A lone phenylalanine, following two leucines in a helix, was the most distinctive residue of the site considered here. The target was an HTH gntR-type domain-containing protein from an unclassified Micromonospora, and the sequence used may represent just one domain of it.

Target sequence: MPTPHYGQPRYRTIADELRQRIEGGIIPPGSLLPAESALTAEFRASRGTIRQAIAALREAGLAATEHGRGTYAVAASLGDGSHVEVRRQQVPADGRLSLLFGLEEGAMLVEHEEVKRRGDYVESVVRTYRRST

The starting design, a minibinder of 79 residues: QDDEDDEVVVLSFYPRPRPDPDDRDGRRRPLYMVRVRLLRLDGDDPRELEEVEMYAYDRGEFPKVFEELLERALRRRRR

Backbone model:
Amino acid sequence: MPTPHYGQPRYRTIADELRQRIEGGIIPPGSLLPAESALTAEFRASRGTIRQAIAALREAGLAATEHGRGTYAVAASLGDGSHVEVRRQQVPADGRLSLLFGLEEGAMLVEHEEVKRRGDYVESVVRTYRRST
Amino acid sequence: QDDEDDEVVVLSFYPRPRPDPDDRDGRRRPLYMVRVRLLRLDGDDPRELEEVEMYAYDRGEFPKVFEELLERALRRRRR
Repeated sequence: MPTPHYGQPRYRTIADELRQRIEGGIIPPGSLLPAESALTAEFRASRGTIRQAIAALREAGLAATEHGRGTYAVAASLGDGSHVEVRRQQVPADGRLSLLFGLEEGAMLVEHEEVKRRGDYVESVVRTYRRST
Repeated sequence: QDDEDDEVVVLSFYPRPRPDPDDRDGRRRPLYMVRVRLLRLDGDDPRELEEVEMYAYDRGEFPKVFEELLERALRRRRR
């Protein structure tokens, strides 16, 4: 949930919108943000205002700029009001997982699950299976 | 230690932008990308063997989507 914004500068409003897209996975980690020209057109804002918004995202740890590549969403940014819940357990492989691993059904797998949340909102789930040793 | 035991199946989902000109402000449902990746670990550097993805229109579909993605990954691996 975004906080209320009373009288804030335009660049902050734009940064909050882009933050929601990044944190909600609309702009996936590691992907490029839209070019400045596309952002000026979308938000009907000056390049200076767009640059200020992007700078705010970098300061918040949600974006990075690389020479010759542009600005991209940070793949590991978790420190902006979101948190990751991690669960690791052994589970018996069901039919499809056993076939993918080439195991007999019921063979034990290590399940590792990361759920990124912001409040009650689930922003992403990554679940990994691998063989038990 | 470097046999087939190093394979990893990763199931993930992320919301994806969906432009929908009929969607009024605040009522747009995000389109989620749901993905299965089959990786072979080589030390700490995973190598992707297969990737299958599809889209879901809401999170209630995720169990069915995960099952279908697993089935698609099985078909691609058998080829």

All structures and binding effects described here came from computation, not from experiment. Each step applied one or more swaps to the template, meaning the best design so far, and swaps always refer to binder residues. The first template was the starting design, which could not be placed on the target with confidence.

The first step combined D5→S, in the binder's first helix, with P15→N, in its first strand. Neither old residue had contacts that could be assigned. The pair was predicted to be neutral and was not kept. S5 made no lasting contact, while N15 hydrogen-bonded to target Y121 and the backbone of V122, lay against Y121 and E123, and paired its backbone with that of E123. These contacts did not explain the lack of a gain.

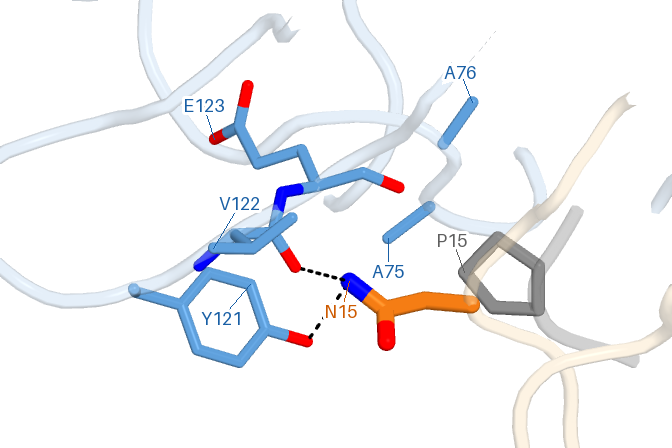
P15→N near target Y121, V122 and E123, with the old side chain in gray, the new one in orange and target residues in blue. In every panel, a dashed line is a polar contact in that particular model; some don't hold up in repeat predictions, and the text doesn't count them.

E67→T + L70→F altered the second helix, again at positions with no defined partners. This variant was expected to be a weaker binder than the starting design. It had lost a negative charge and gained an aromatic ring, but its placement remained uncertain, and neither swap could be singled out.

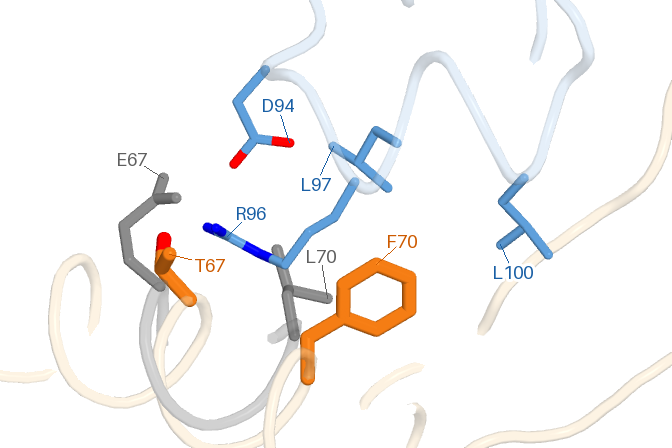
E67→T + L70→F with target D94, R96, L97 and L100.

L11→I exchanged a first-strand leucine, whose contacts were unknown, for its isomer. The swap was predicted to leave affinity about unchanged, and the template stayed as it was. Isoleucine branches at the beta carbon and generally suits strands, but that preference was evidently not enough to settle the binder on the target.

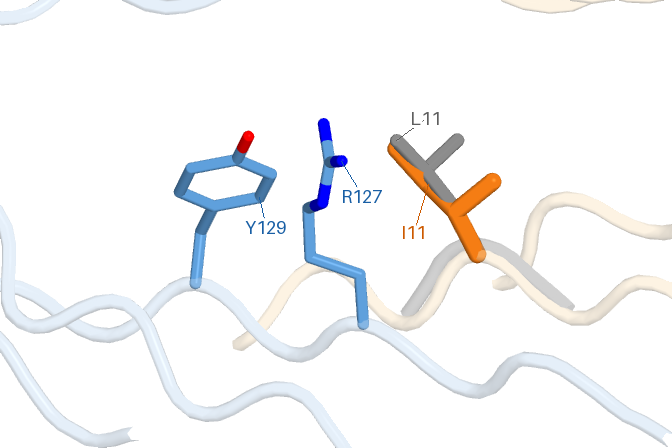
L11→I beside target R127 and Y129.

F13→H + L74→R + R77→K changed one residue of the first strand and two of the second helix, none with established contacts. Together they were predicted to be beneficial, and the variant became the template. The binder now had a defined position, in which H13 rested against target V125 and shared a backbone hydrogen bond with it. R74 only grazed target L99, and K77 had no consistent partner. Binder V9 also paired with target Y129, so the first strand ran alongside a target strand as in a beta sheet. Because the swaps arrived together, none could take the credit alone.

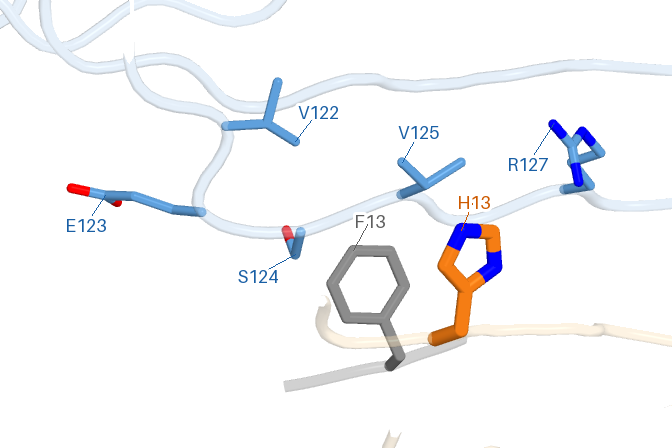
F13→H with target V122, E123, S124, V125 and R127.

V9→A shortened a first-strand side chain that had nestled against target L97, L100 and F101 while its backbone bonded to Y129. The swap was expected to reduce affinity sharply, and the binder could no longer be placed reliably. Alanine can form the same backbone bonds as valine, so the likely causes were lost hydrophobic contact and alanine's weaker preference for strands.

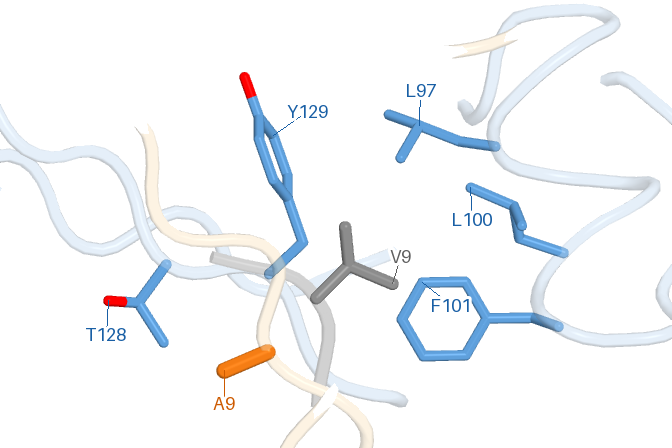
V9→A among target L97, L100, F101 and Y129.

Next door, V8→I added a single carbon to a residue that had only brushed target T128, Y129 and R130. It was predicted to be strongly deleterious. No dependable complex emerged. The longer side chain may have crowded its surroundings, although such light contacts did not account for so large an effect.

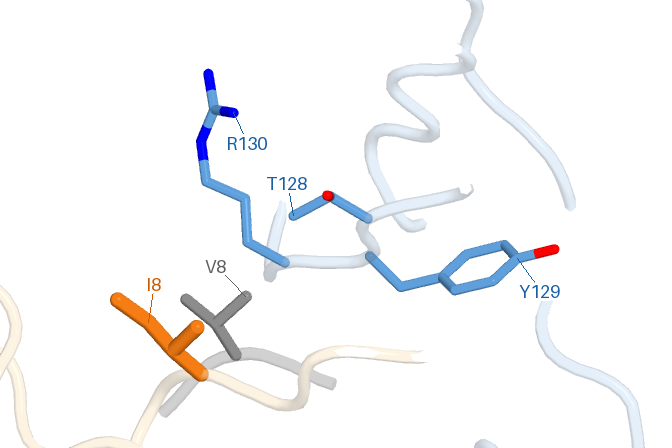
V8→I alongside target T128, Y129 and R130.

R74→N replaced the second-helix arginine that had just reached target L99. A weaker binder was expected, and its position on the target became uncertain. Asparagine is shorter, uncharged and less favorable in helices, so the loss may have reflected the helix itself more than that marginal contact.

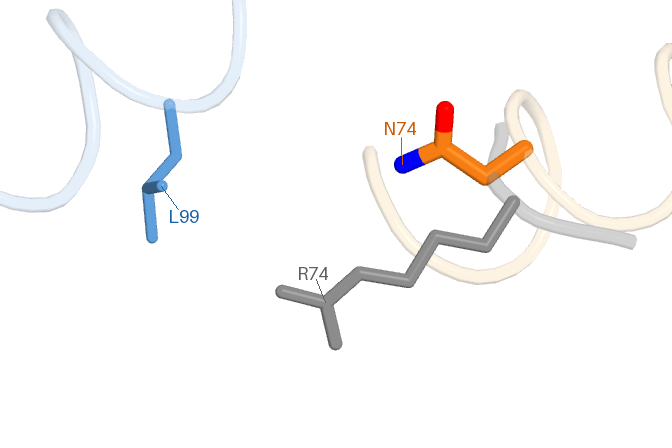
R74→N near target L99.

In the same helix, F66→G removed a ring that had leaned on target R96 and L100. This step was predicted to be very harmful, leaving no well-defined binding mode. Glycine offers nothing to cover a leucine or the aliphatic stem of an arginine, and its flexibility probably loosened the helix as well.

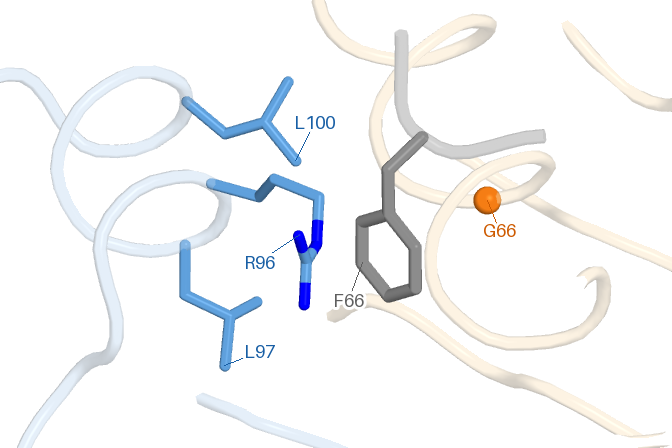
F66→G with target R96, L97 and L100.

S12→R put a long, charged side chain on the first strand, where serine had sat against target V126. Affinity was expected to fall steeply, and the variant had no trustworthy placement. Arginine was plausibly too bulky for that spot, and a valine could do nothing to compensate its charge.

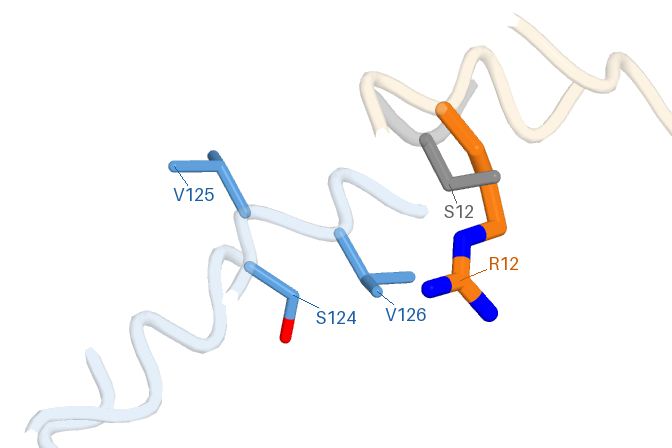
S12→R across from target S124, V125 and V126.

H13→I revisited the position that touched target V125 and bonded to its backbone. The swap was expected to enhance affinity greatly, and it was carried into the template. I13 kept both interactions with V125. Elsewhere, binder L11 came to rest against target R127, while binder S12 lost its contact with target V126. Since position 13 had not changed partners, the likely explanation was a better match: a nonpolar, beta-branched residue suits both a strand and a neighboring valine better than histidine does.

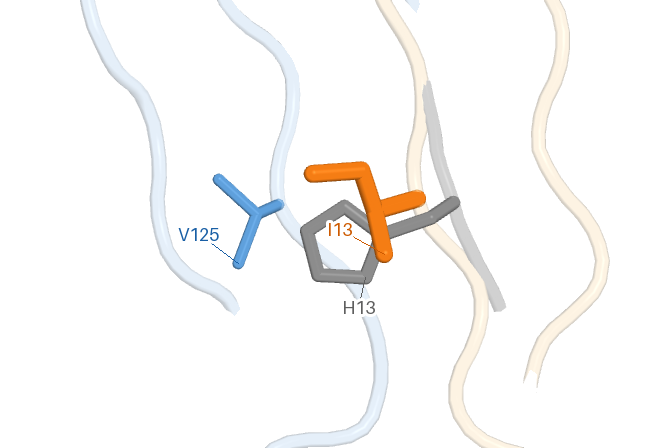
H13→I next to target V125.

The next step was E7→A + Y14→R + L41→I. In the first strand, E7 had made glancing contact with target L100, F101, Y129 and R130, and Y14 had lain on target S124. L41, in the second strand, had no regular partner on the target. The combination was predicted to be highly deleterious and gave no reliable complex. Losing the tyrosine ring at the interface was one plausible cause, but the three effects could not be separated.

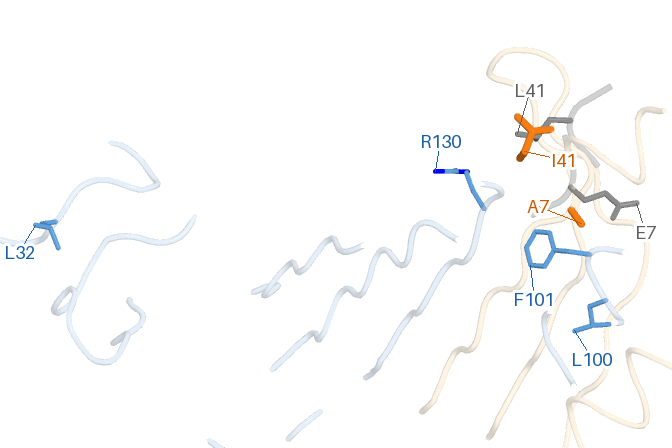
E7→A + L41→I with target L32, L100, F101 and R130.

V9→F + L11→Y + P46→W introduced three aromatic residues. V9 had contacted target L97 and F101 and paired with Y129, L11 had both touched and paired with target R127, and P46 in the third strand had made no stable contact. The variant was expected to be a much weaker binder, and its contacts could not be resolved. If phenylalanine overfilled the space that alanine had underfilled, position 9 had a narrow size preference, although either accompanying swap might have contributed.

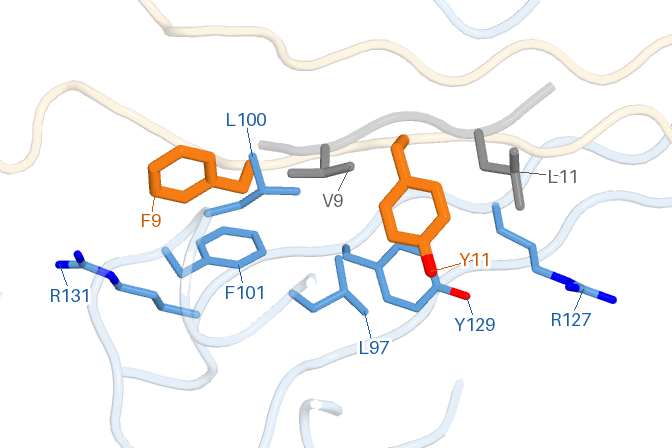
V9→F + L11→Y near target L97, L100, F101, R127 and Y129.

K77→F placed a ring near the end of the second helix, where lysine had skimmed target L100. It was predicted to reduce affinity severely, and the binder lost its defined position. Nearby target leucines were therefore no guarantee that a hydrophobic residue would help. Perhaps this position needed a solvent-friendly side chain, but the contacts gave no clear reason.

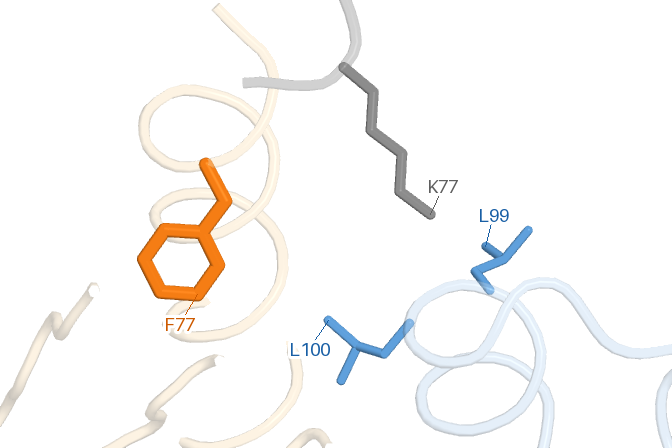
K77→F beside target L99 and L100.

E7→V + P63→L + F66→N involved both the first strand and the second helix. E7 had been at the fringe of target L100, F101, Y129 and R130, while P63 had lightly touched target R96 and F66 had pressed against it. The set was predicted to be very harmful, with no credible arrangement of the two chains. This agreed with the earlier removal of the F66 ring, though it did not isolate that effect.

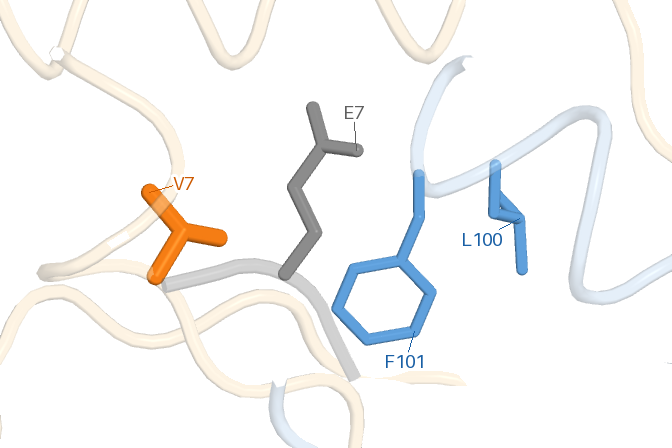
E7→V near target L100 and F101.

L11→Y + P46→F returned to the leucine paired with target R127 and the proline that had lacked a steady partner. The two swaps were predicted to be helpful, and both entered the template. Y11 retained the backbone bond and side-chain contact with R127, and F46 reached a new patch at target P28 and S31, although binder V9 lost its contact with target L97. Aromatic rings often stack well on proline, which made F46 a plausible but unproven source of the gain. Tyrosine was evidently acceptable at position 11, suggesting that the earlier aromatic trio had suffered from V9→F, P46→W or both.

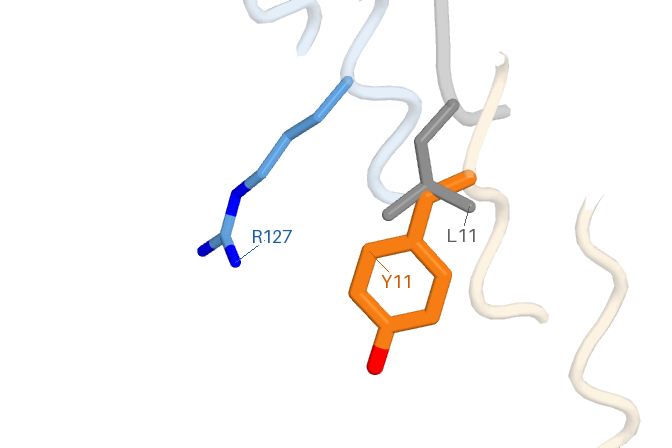
L11→Y with target R127.

In P15→N + L39→Y + D44→E, the old proline had lightly contacted target V122, E123 and S124, and L39 in the second strand had grazed target P28. The loop residue D44 had sat near the like charge of target E42. This variant was expected to be a far weaker binder, and it could not be positioned with any certainty. Glutamate preserved the unfavorable charge, and tyrosine may have crowded the patch occupied by binder F46. P15→N had earlier belonged to a neutral pair, but on a different template, so it could not be excluded.

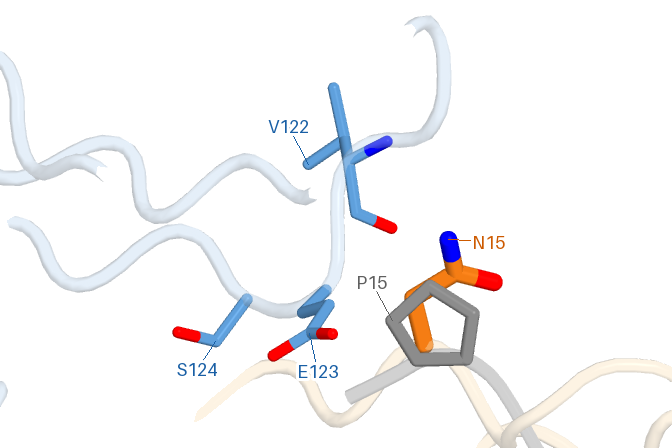
P15→N alongside target V122, E123 and S124.

Y11→L + I13→Y + A73→L changed the strand residues paired with target R127 and V125, along with a second-helix alanine at the edge of target L100. The step was predicted to be deleterious and was not adopted. L11 and Y13 kept the same partners and backbone bonds, and L73 still only brushed L100. The binder shifted, however, bringing its V9 against target L100 and its R59 close to target R127. Repulsion between these arginines, or a poorer fit of tyrosine than isoleucine at position 13, could have explained the loss.

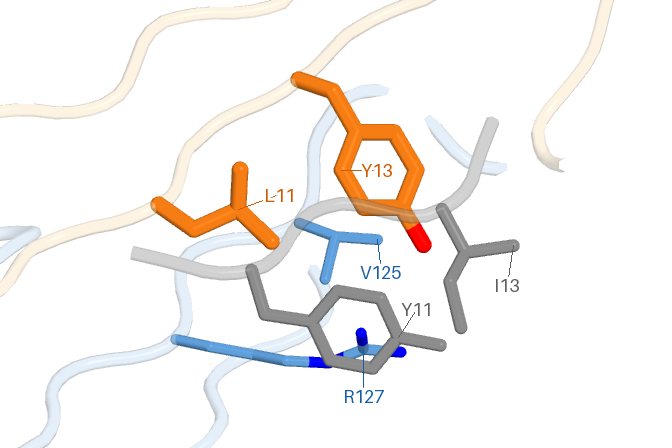
Y11→L + I13→Y with target V125 and R127.

The best design overall carried L11→Y + F13→I + P46→F + L74→R + R77→K, with position 13 having passed through histidine. It was expected to be a much stronger binder than the starting design, and its interface was modelled with confidence.

Final sequence: QDDEDDEVVVYSIYPRPRPDPDDRDGRRRPLYMVRVRLLRLDGDDFRELEEVEMYAYDRGEFPKVFEELLERARRRKRR

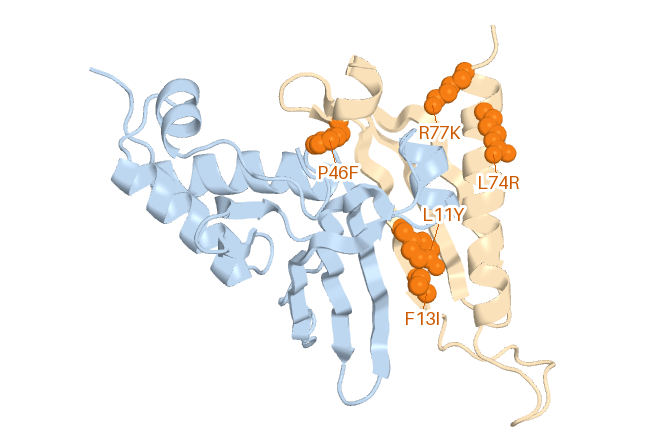
The final complex, with the target in pale blue, the binder in pale orange and side chains that differ from the start as orange spheres.

For this target, the predictions favored a binder strand whose positions 9, 11 and 13 paired through the backbone with target Y129, R127 and V125. The preferred side chains were valine at 9 against target F101, tyrosine or leucine at 11 along R127, and isoleucine at 13 against V125, with binder Y14 covering target S124. They also favored a nonpolar helix face, with binder P63 and F66 on target R96, F66 also on L97, and binder L69 and L70 over the target's L99 and L100 patch. Around this core, binder F46 met target P28 and S31, and the acidic binder residues E4 and D5 formed salt bridges with target R131.

The predictions disfavored trimming binder V9 or F66, enlarging V8 to isoleucine or S12 to arginine, and replacing the basic residues at 74 and 77 with asparagine and phenylalanine, respectively. Less certainly, because the evidence came from combined swaps, they argued against large aromatic rings at binder positions 9 and 13 and against bringing a positive charge close to target R127.